The binder covers a surface of YbgC, an acyl-CoA thioester hydrolase from Flavobacteriales, where a helix lies beside an exposed strand edge. The target helix presents Ile15 among acidic residues such as Glu19, the strand offers backbone hydrogen bonds from Ile57 onward, and a neighboring loop carries Tyr53 and Asp54.

Target sequence: MKVVYYGNYPEFYEIGRVELMRERGFPYAELEAMGIQMPIIEMHTKYIGSALYDELIEIETTVHERDKGVRIRFDYNIYNEAEKIINQGYTILCCIDAETRRPVRIPERIWTSLGL

Starting minibinder, 65 residues: MVLMSARRGDYRYELIETPSGRVYIRVVRVDGRPDRRGSSTPRPTVRIIPVGKKRRLIEYLERLR

The predicted pose of the binder on its target:
Amino acid sequence: MKVVYYGNYPEFYEIGRVELMRERGFPYAELEAMGIQMPIIEMHTKYIGSALYDELIEIETTVHERDKGVRIRFDYNIYNEAEKIINQGYTILCCIDAETRRPVRIPERIWTSLGL
Amino acid sequence: MVLMSARRGDYRYELIETPSGRVYIRVVRVDGRPDRRGSSTPRPTVRIIPVGKKRRLIEYLERLR
């Protein structure tokens, strides 16, 4: 198959948001040390074009506050090697206490580091 | 883990390998300017070959040095 399987795009989204958070001081290990998990509760993917499976693609990620700090939204734009948009999507994540599994607000430290 | 890096203009390119063996390139603007797509918040972008080969990404960075 010459083109990227459409089911692979959520992994590309994950890489994008992981690197955004790492740049802002919150790699996965730091979130774990804070005793929280941030599962996805909503994902939307729009398939605009295709990528060849050996093609270099670029993932651009932005982050936004939602629901007065209860949720966080990441938006993704994916471009092919010719710089054409081929995919757009978003994920909305919540925050849970890893031990109790109960919902909690996203810690203020995270918003401060993101400039939100 | 950053395996190698290169800088070209206002960007730093870092080859990342995760503990699971996934490889990709992180691109970071070093001057804090908004990106060309209108976002005012500096952020890294990621470049990946979807069925990616580490050697192909290494070659990409070497051409930038």

Structures and outcomes alike are computed, so a prediction, not an assay, settles each comparison. Every substitution is made in the binder, starting from the best design so far, called the parent sequence.

Does T41A+V51S improve predicted binding? Binder Thr41 only grazes target Arg24, while Val51 rests against target Tyr53.

Result: Yes, and this variant becomes the parent sequence. Ala41 has no lasting contact, but Ser51 hydrogen-bonds to the target's Tyr53 backbone and Asp54. A small polar residue probably suits this loop, though neither substitution is tested alone.

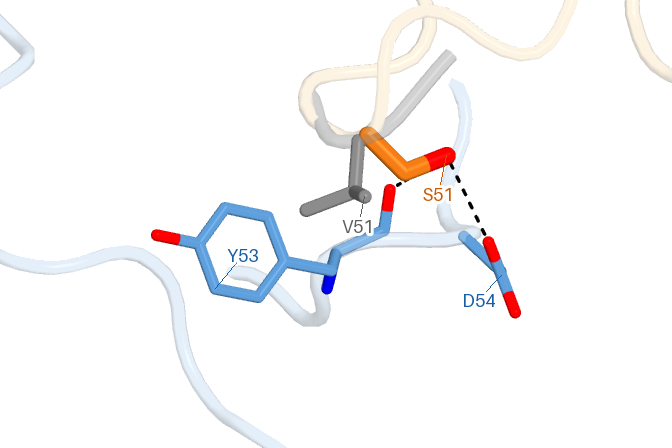
V51S beside target Tyr53 and Asp54, with the old side chain gray, the new one orange and target residues blue. Dashes in these pictures mark polar contacts in a single prediction; some don't hold up in repeat predictions, and the text doesn't count them.

Would S51R give a stronger or weaker predicted binder? It replaces the serine bonded to target Tyr53 and Asp54.

Result: Weaker, so Ser51 stays. The variant cannot be placed reliably on the target. Arginine may be too bulky for this spot, despite the nearby negative charge.

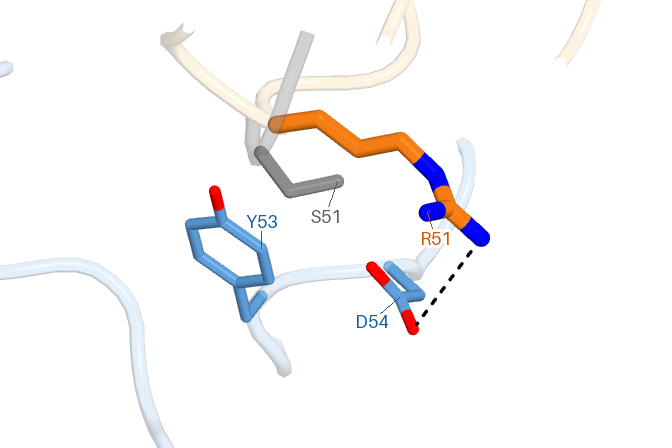
S51R beside target Tyr53 and Asp54.

Does Y24R+R43Y leave predicted binding unchanged? Tyr24, in binder strand 3, covers target Ile15 and hydrogen-bonds to Glu19. Arg43, in binder strand 4, touches target Thr62.

Result: No, it falls sharply, and the variant is dropped. No dependable binding arrangement emerges. Losing the aromatic cover over target Ile15 is one plausible cause, but R43Y may contribute.

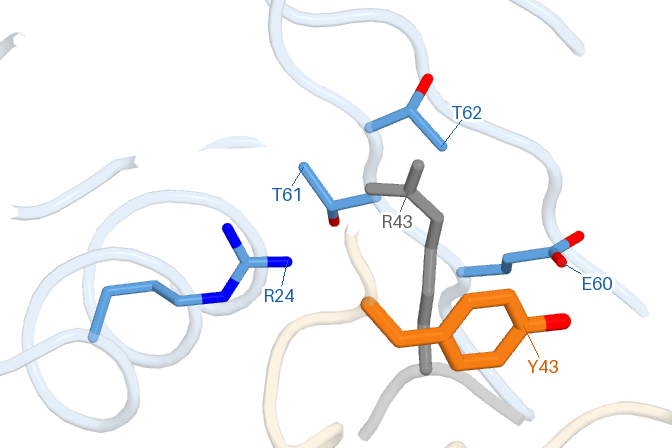
R43Y laid onto the parent's pose, with target Arg24, Glu60, Thr61 and Thr62.

Does Y24D+V46H reduce predicted affinity? Both original residues touch target Glu19, and binder Val46 also pairs its backbone with target Ile59.

Result: Yes, greatly, and the parent sequence stands. Placement is again uncertain. Aspartate could repel the acidic helix, while histidine could crowd the strand pairing.

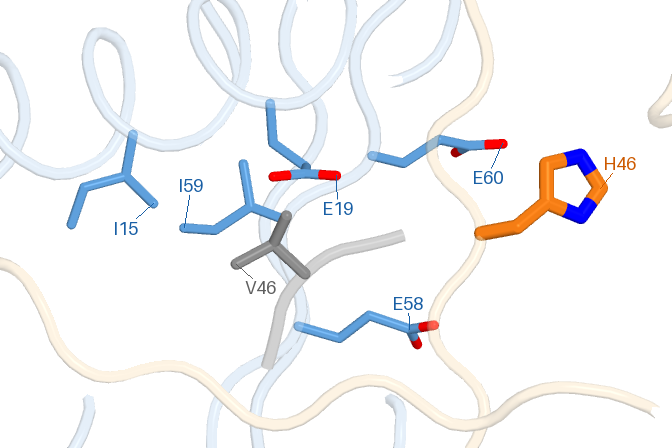
V46H laid onto the parent's pose, near target Ile15, Glu19 and Ile59.

Does P44M+K54L gain or lose predicted affinity? Pro44, in binder strand 4, touches target Glu23. Lys54, in the binder's helix, has no regular partner.

Result: It gains, and both substitutions carry forward. Met44 lies against target Glu19, Leu20 and Glu23 and forms a backbone hydrogen bond with Thr61. Methionine supplies the backbone NH that proline lacks, a likely benefit, although Leu54 could help without touching the target.

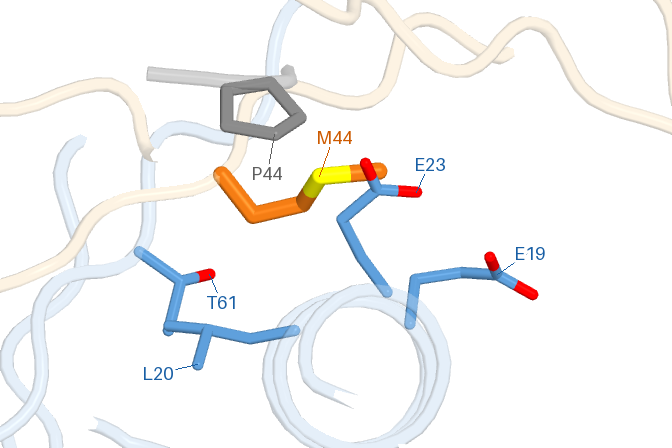
P44M with target Glu19, Leu20, Glu23 and Thr61.

Does T18D make a better predicted binder? Thr18, in binder strand 2, has no consistent target contact.

Result: Yes, and Asp18 joins the parent sequence. It makes no steady contact either. Elsewhere, binder Arg36 gains a hydrogen bond to the backbone of target Leu114, but the contacts offer no direct explanation.

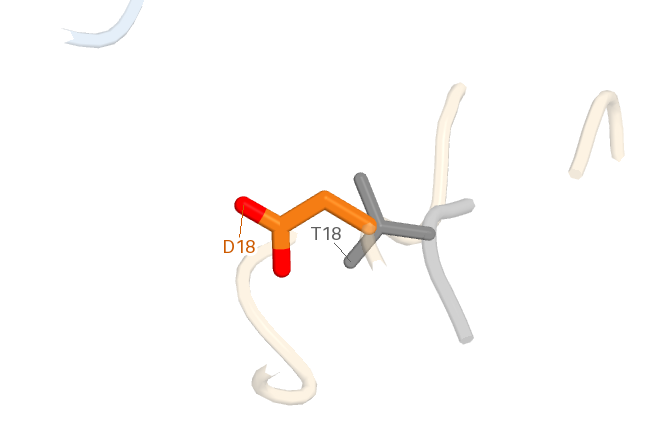
T18D, with no target residue close enough to draw.

Would you expect I49A+P50N to bind more strongly or more weakly? In a binder loop, Ile49 leans on target Asp54 and Leu56, and Pro50 nestles among target Val4, Phe12, Tyr53 and Ile57.

Result: Far more weakly, by prediction, so neither is kept. Ala49 only skims the surface, and Asn50 misses target Ile57. Reduced nonpolar packing is the likely cost.

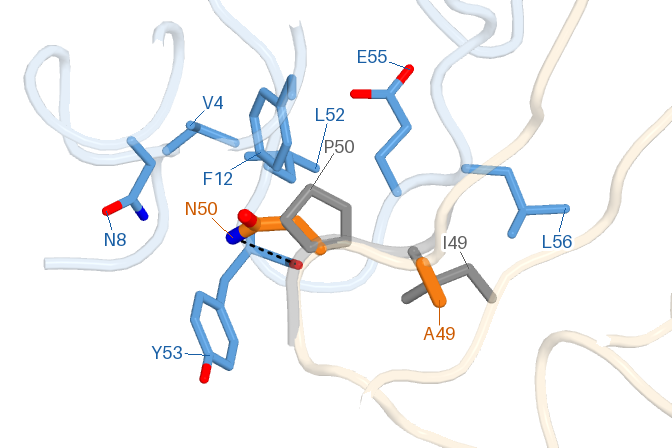
I49A+P50N near target Val4, Phe12, Tyr53 and Leu56.

Is modelled binding unchanged by R36K+Y60F? The binder's loop residue Arg36 bonds to the backbone of target Leu114, and its helical Tyr60 touches target Leu56.

Result: No, it drops steeply, and the parent sequence stays. Neither replacement holds a target contact. Both look conservative, yet arginine's branched tip or tyrosine's hydroxyl may provide necessary reach.

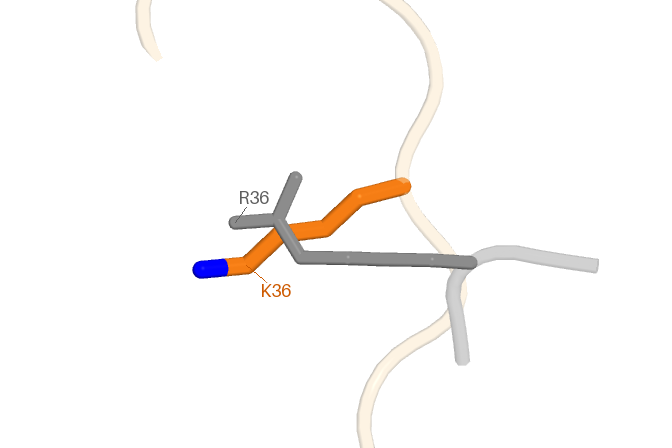
R36K, with the parent laid onto the new pose and no target residue close enough to draw.

Does K53E+Y60V lower predicted affinity? Binder Lys53, in a loop, forms a salt bridge with target Asp54, while Tyr60 meets target Leu56.

Result: Yes, and the variant is set aside. The salt bridge disappears, as does binder Ser51's hydrogen bond to target Asp54, and Val60 hardly reaches target Leu56. Charge reversal and lost bulk may both matter.

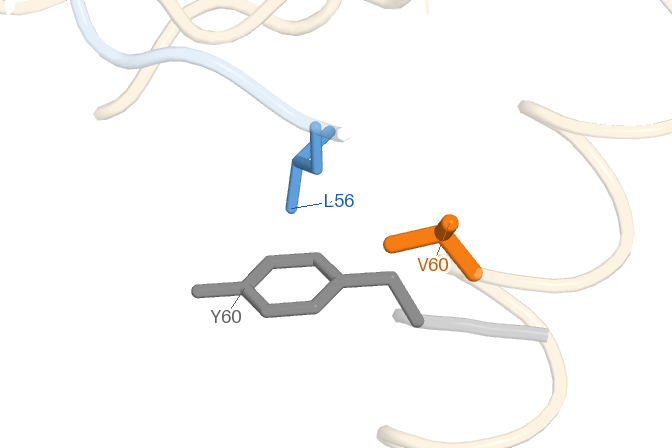
Y60V beside target Leu56.

Is I49A+P50D predicted to gain or lose affinity? Binder Ile49 contacts target Asp54 and Leu56, and Pro50 occupies the patch around target Phe12.

Result: It loses heavily and is not kept. Asp50 hydrogen-bonds to target Asn8 but gives up Tyr53 and Ile57, and binder Ser51 loses its backbone pairing. A charge probably suits this oily patch poorly, but both variants at position 50 include the loosely touching Ala49, which could explain either loss.

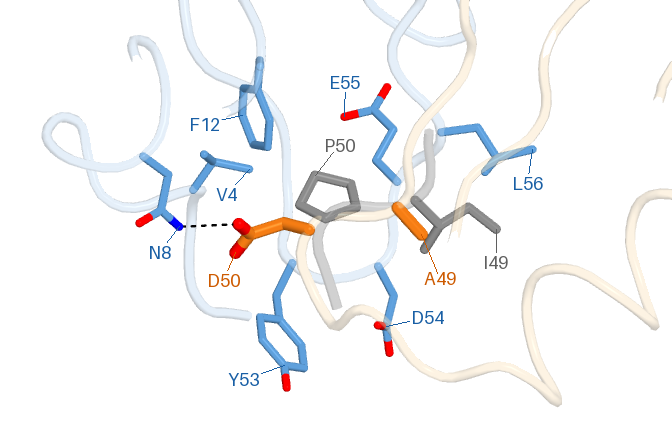
I49A+P50D near target Val4, Asn8, Phe12 and Leu56.

Does R22P+V46I improve modelled binding? Arg22, in binder strand 3, forms salt bridges with target Glu11 and Glu14. Binder Val46 sits against target Ile15 and Glu19.

Result: No, it is much worse, and the parent sequence holds. Ile46 preserves valine's contacts and adds packing against target Ile59. Pro22 still touches the helix but loses both salt bridges and may distort its own strand, making it the likelier cause.

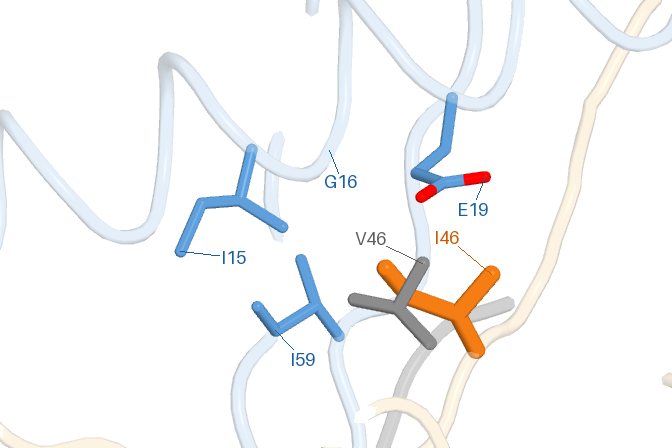
V46I with target Ile15, Gly16, Glu19 and Ile59.

With R36V+R56Y, would predicted binding be stronger or weaker? Binder Arg36 bonds to target Leu114, while Arg56, in the binder's helix, just brushes target Asp54.

Result: Much weaker, so both arginines stay. Val36 loses the hydrogen bond, and Tyr56 remains marginal. This again suggests a role for Arg36, without isolating it.

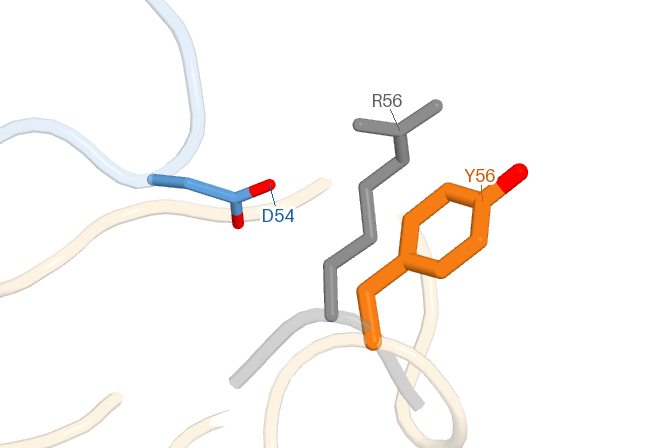
R56Y near target Asp54, with the parent laid onto the new pose.

Does R26H+P42L leave computed binding as it is? Arg26, in binder strand 3, forms a salt bridge with target Glu19. Binder Pro42, in a loop, pairs its backbone with target Val63 and touches Leu114.

Result: No, it falls a long way, and the variant is discarded. The binder shifts, His26 loses contact, and Leu42 only grazes target Leu20, Arg24 and Thr61. Two anchors seem to be lost together.

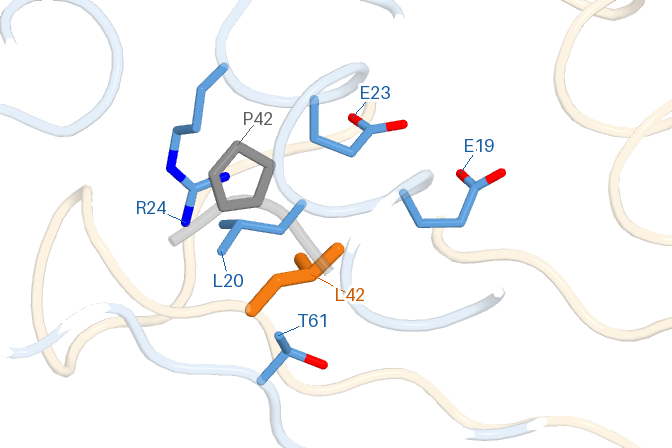
P42L near target Leu20, Arg24 and Thr61, with the parent laid onto the new pose.

Does Y24H+L57M reduce expected affinity? Binder Tyr24 contacts target Ile15 and Glu19, while Leu57, in the binder's helix, scarcely meets target Leu56.

Result: Yes, so the parent sequence remains. His24 keeps tyrosine's contacts, including the hydrogen bond, and Met57 has no steady partner. Binder Arg22 and Val46 lose touch with target Ile15, so the smaller, more polar ring may support this cluster less well.

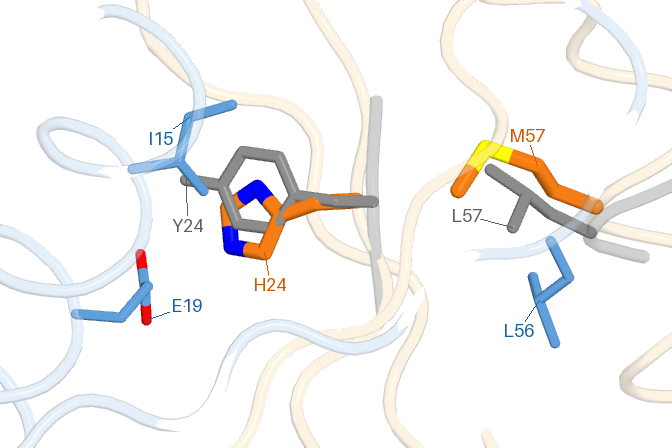
Y24H+L57M with target Ile15, Glu19 and Leu56.

Does Y24F+R43K gain or lose modelled affinity? Binder Tyr24 hydrogen-bonds to target Glu19, and Arg43 now touches target Thr62 and forms a salt bridge with Glu60.

Result: It gains, and becomes the parent sequence. Phe24 still covers target Ile15 and Glu19 without the hydrogen bond, and Lys43 keeps arginine's contacts. Binder Arg26 and Val28 add packing against the helix, while Arg36 switches to target Gly115. The ring appears to matter more than its hydroxyl, though either substitution could supply the gain.

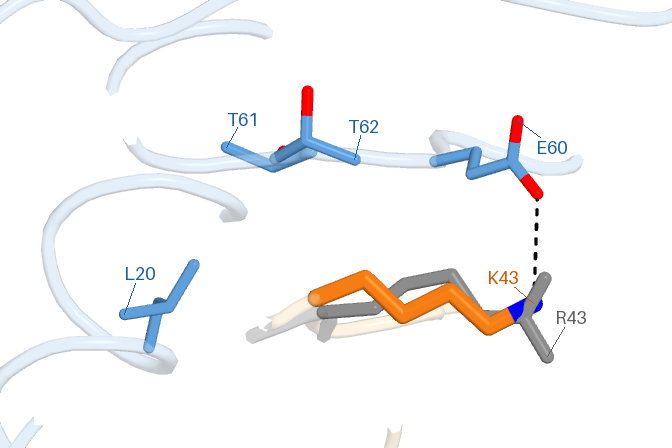
R43K with target Leu20, Glu60, Thr61 and Thr62.

Does A41T+M44V make a better predicted binder? Binder Ala41 now rests on target Thr62, and Met44 spans target Glu19, Leu20 and Glu23.

Result: No, a far worse one, which is not kept. With no reliable placement, the cause is uncertain. Valine may lack methionine's reach, or threonine, tolerated in the starting design, may now crowd the strand.

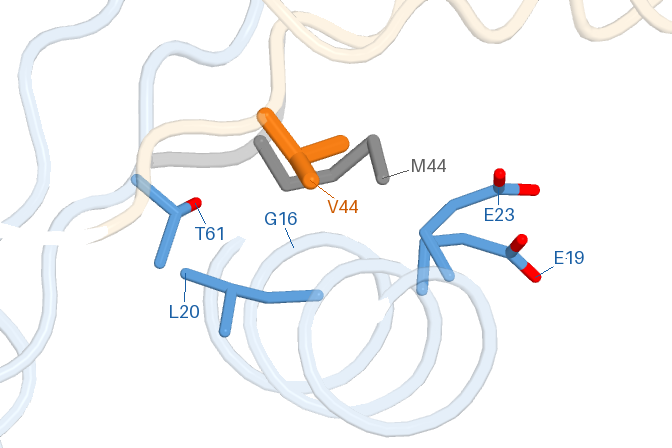
M44V near target Glu19, Leu20, Glu23 and Thr61.

The best design carries T18D+Y24F+T41A+R43K+P44M+V51S+K54L. It is predicted to bind far better than the start, with a confidently modelled interface.

Final sequence: MVLMSARRGDYRYELIEDPSGRVFIRVVRVDGRPDRRGSSAPKMTVRIIPSGKLRRLIEYLERLR

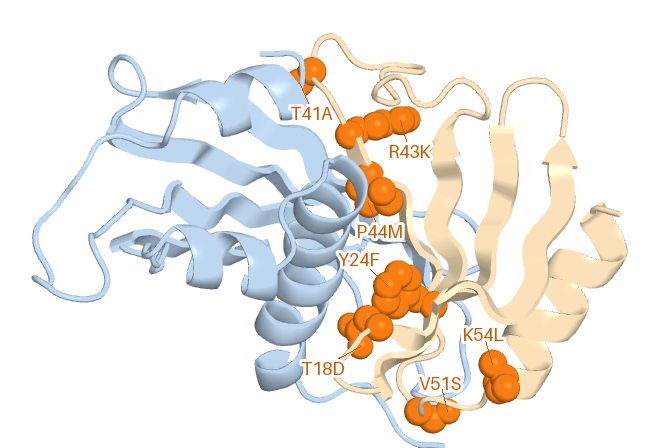
The final complex, with the target pale blue, the binder pale orange and side chains that differ from the start as orange spheres.

The predictions favor a binder that extends the target's sheet, with binder positions 42, 44, 46 and 48 pairing with target Val63, Thr61, Ile59 and Ile57. Around that backbone they favor nonpolar packing from binder Phe24, Pro42, Met44, Val46, Ile49 and Pro50, a tyrosine at 60, and a small hydrogen-bonding serine at 51. Positive side chains at binder positions 22, 26, 43, 47 and 53 complement the acidic surface, Arg36 reaches the target's tail, and Asp18 helps for unclear reasons.

The predictions disfavor arginine at binder position 51. Less certainly, because these substitutions come in pairs, they also disfavor charged residues or histidine at 24, smaller side chains at 36, 44, 49 or 60, polar replacements at 46 or 50, and changes that break the salt bridges or strand pairing.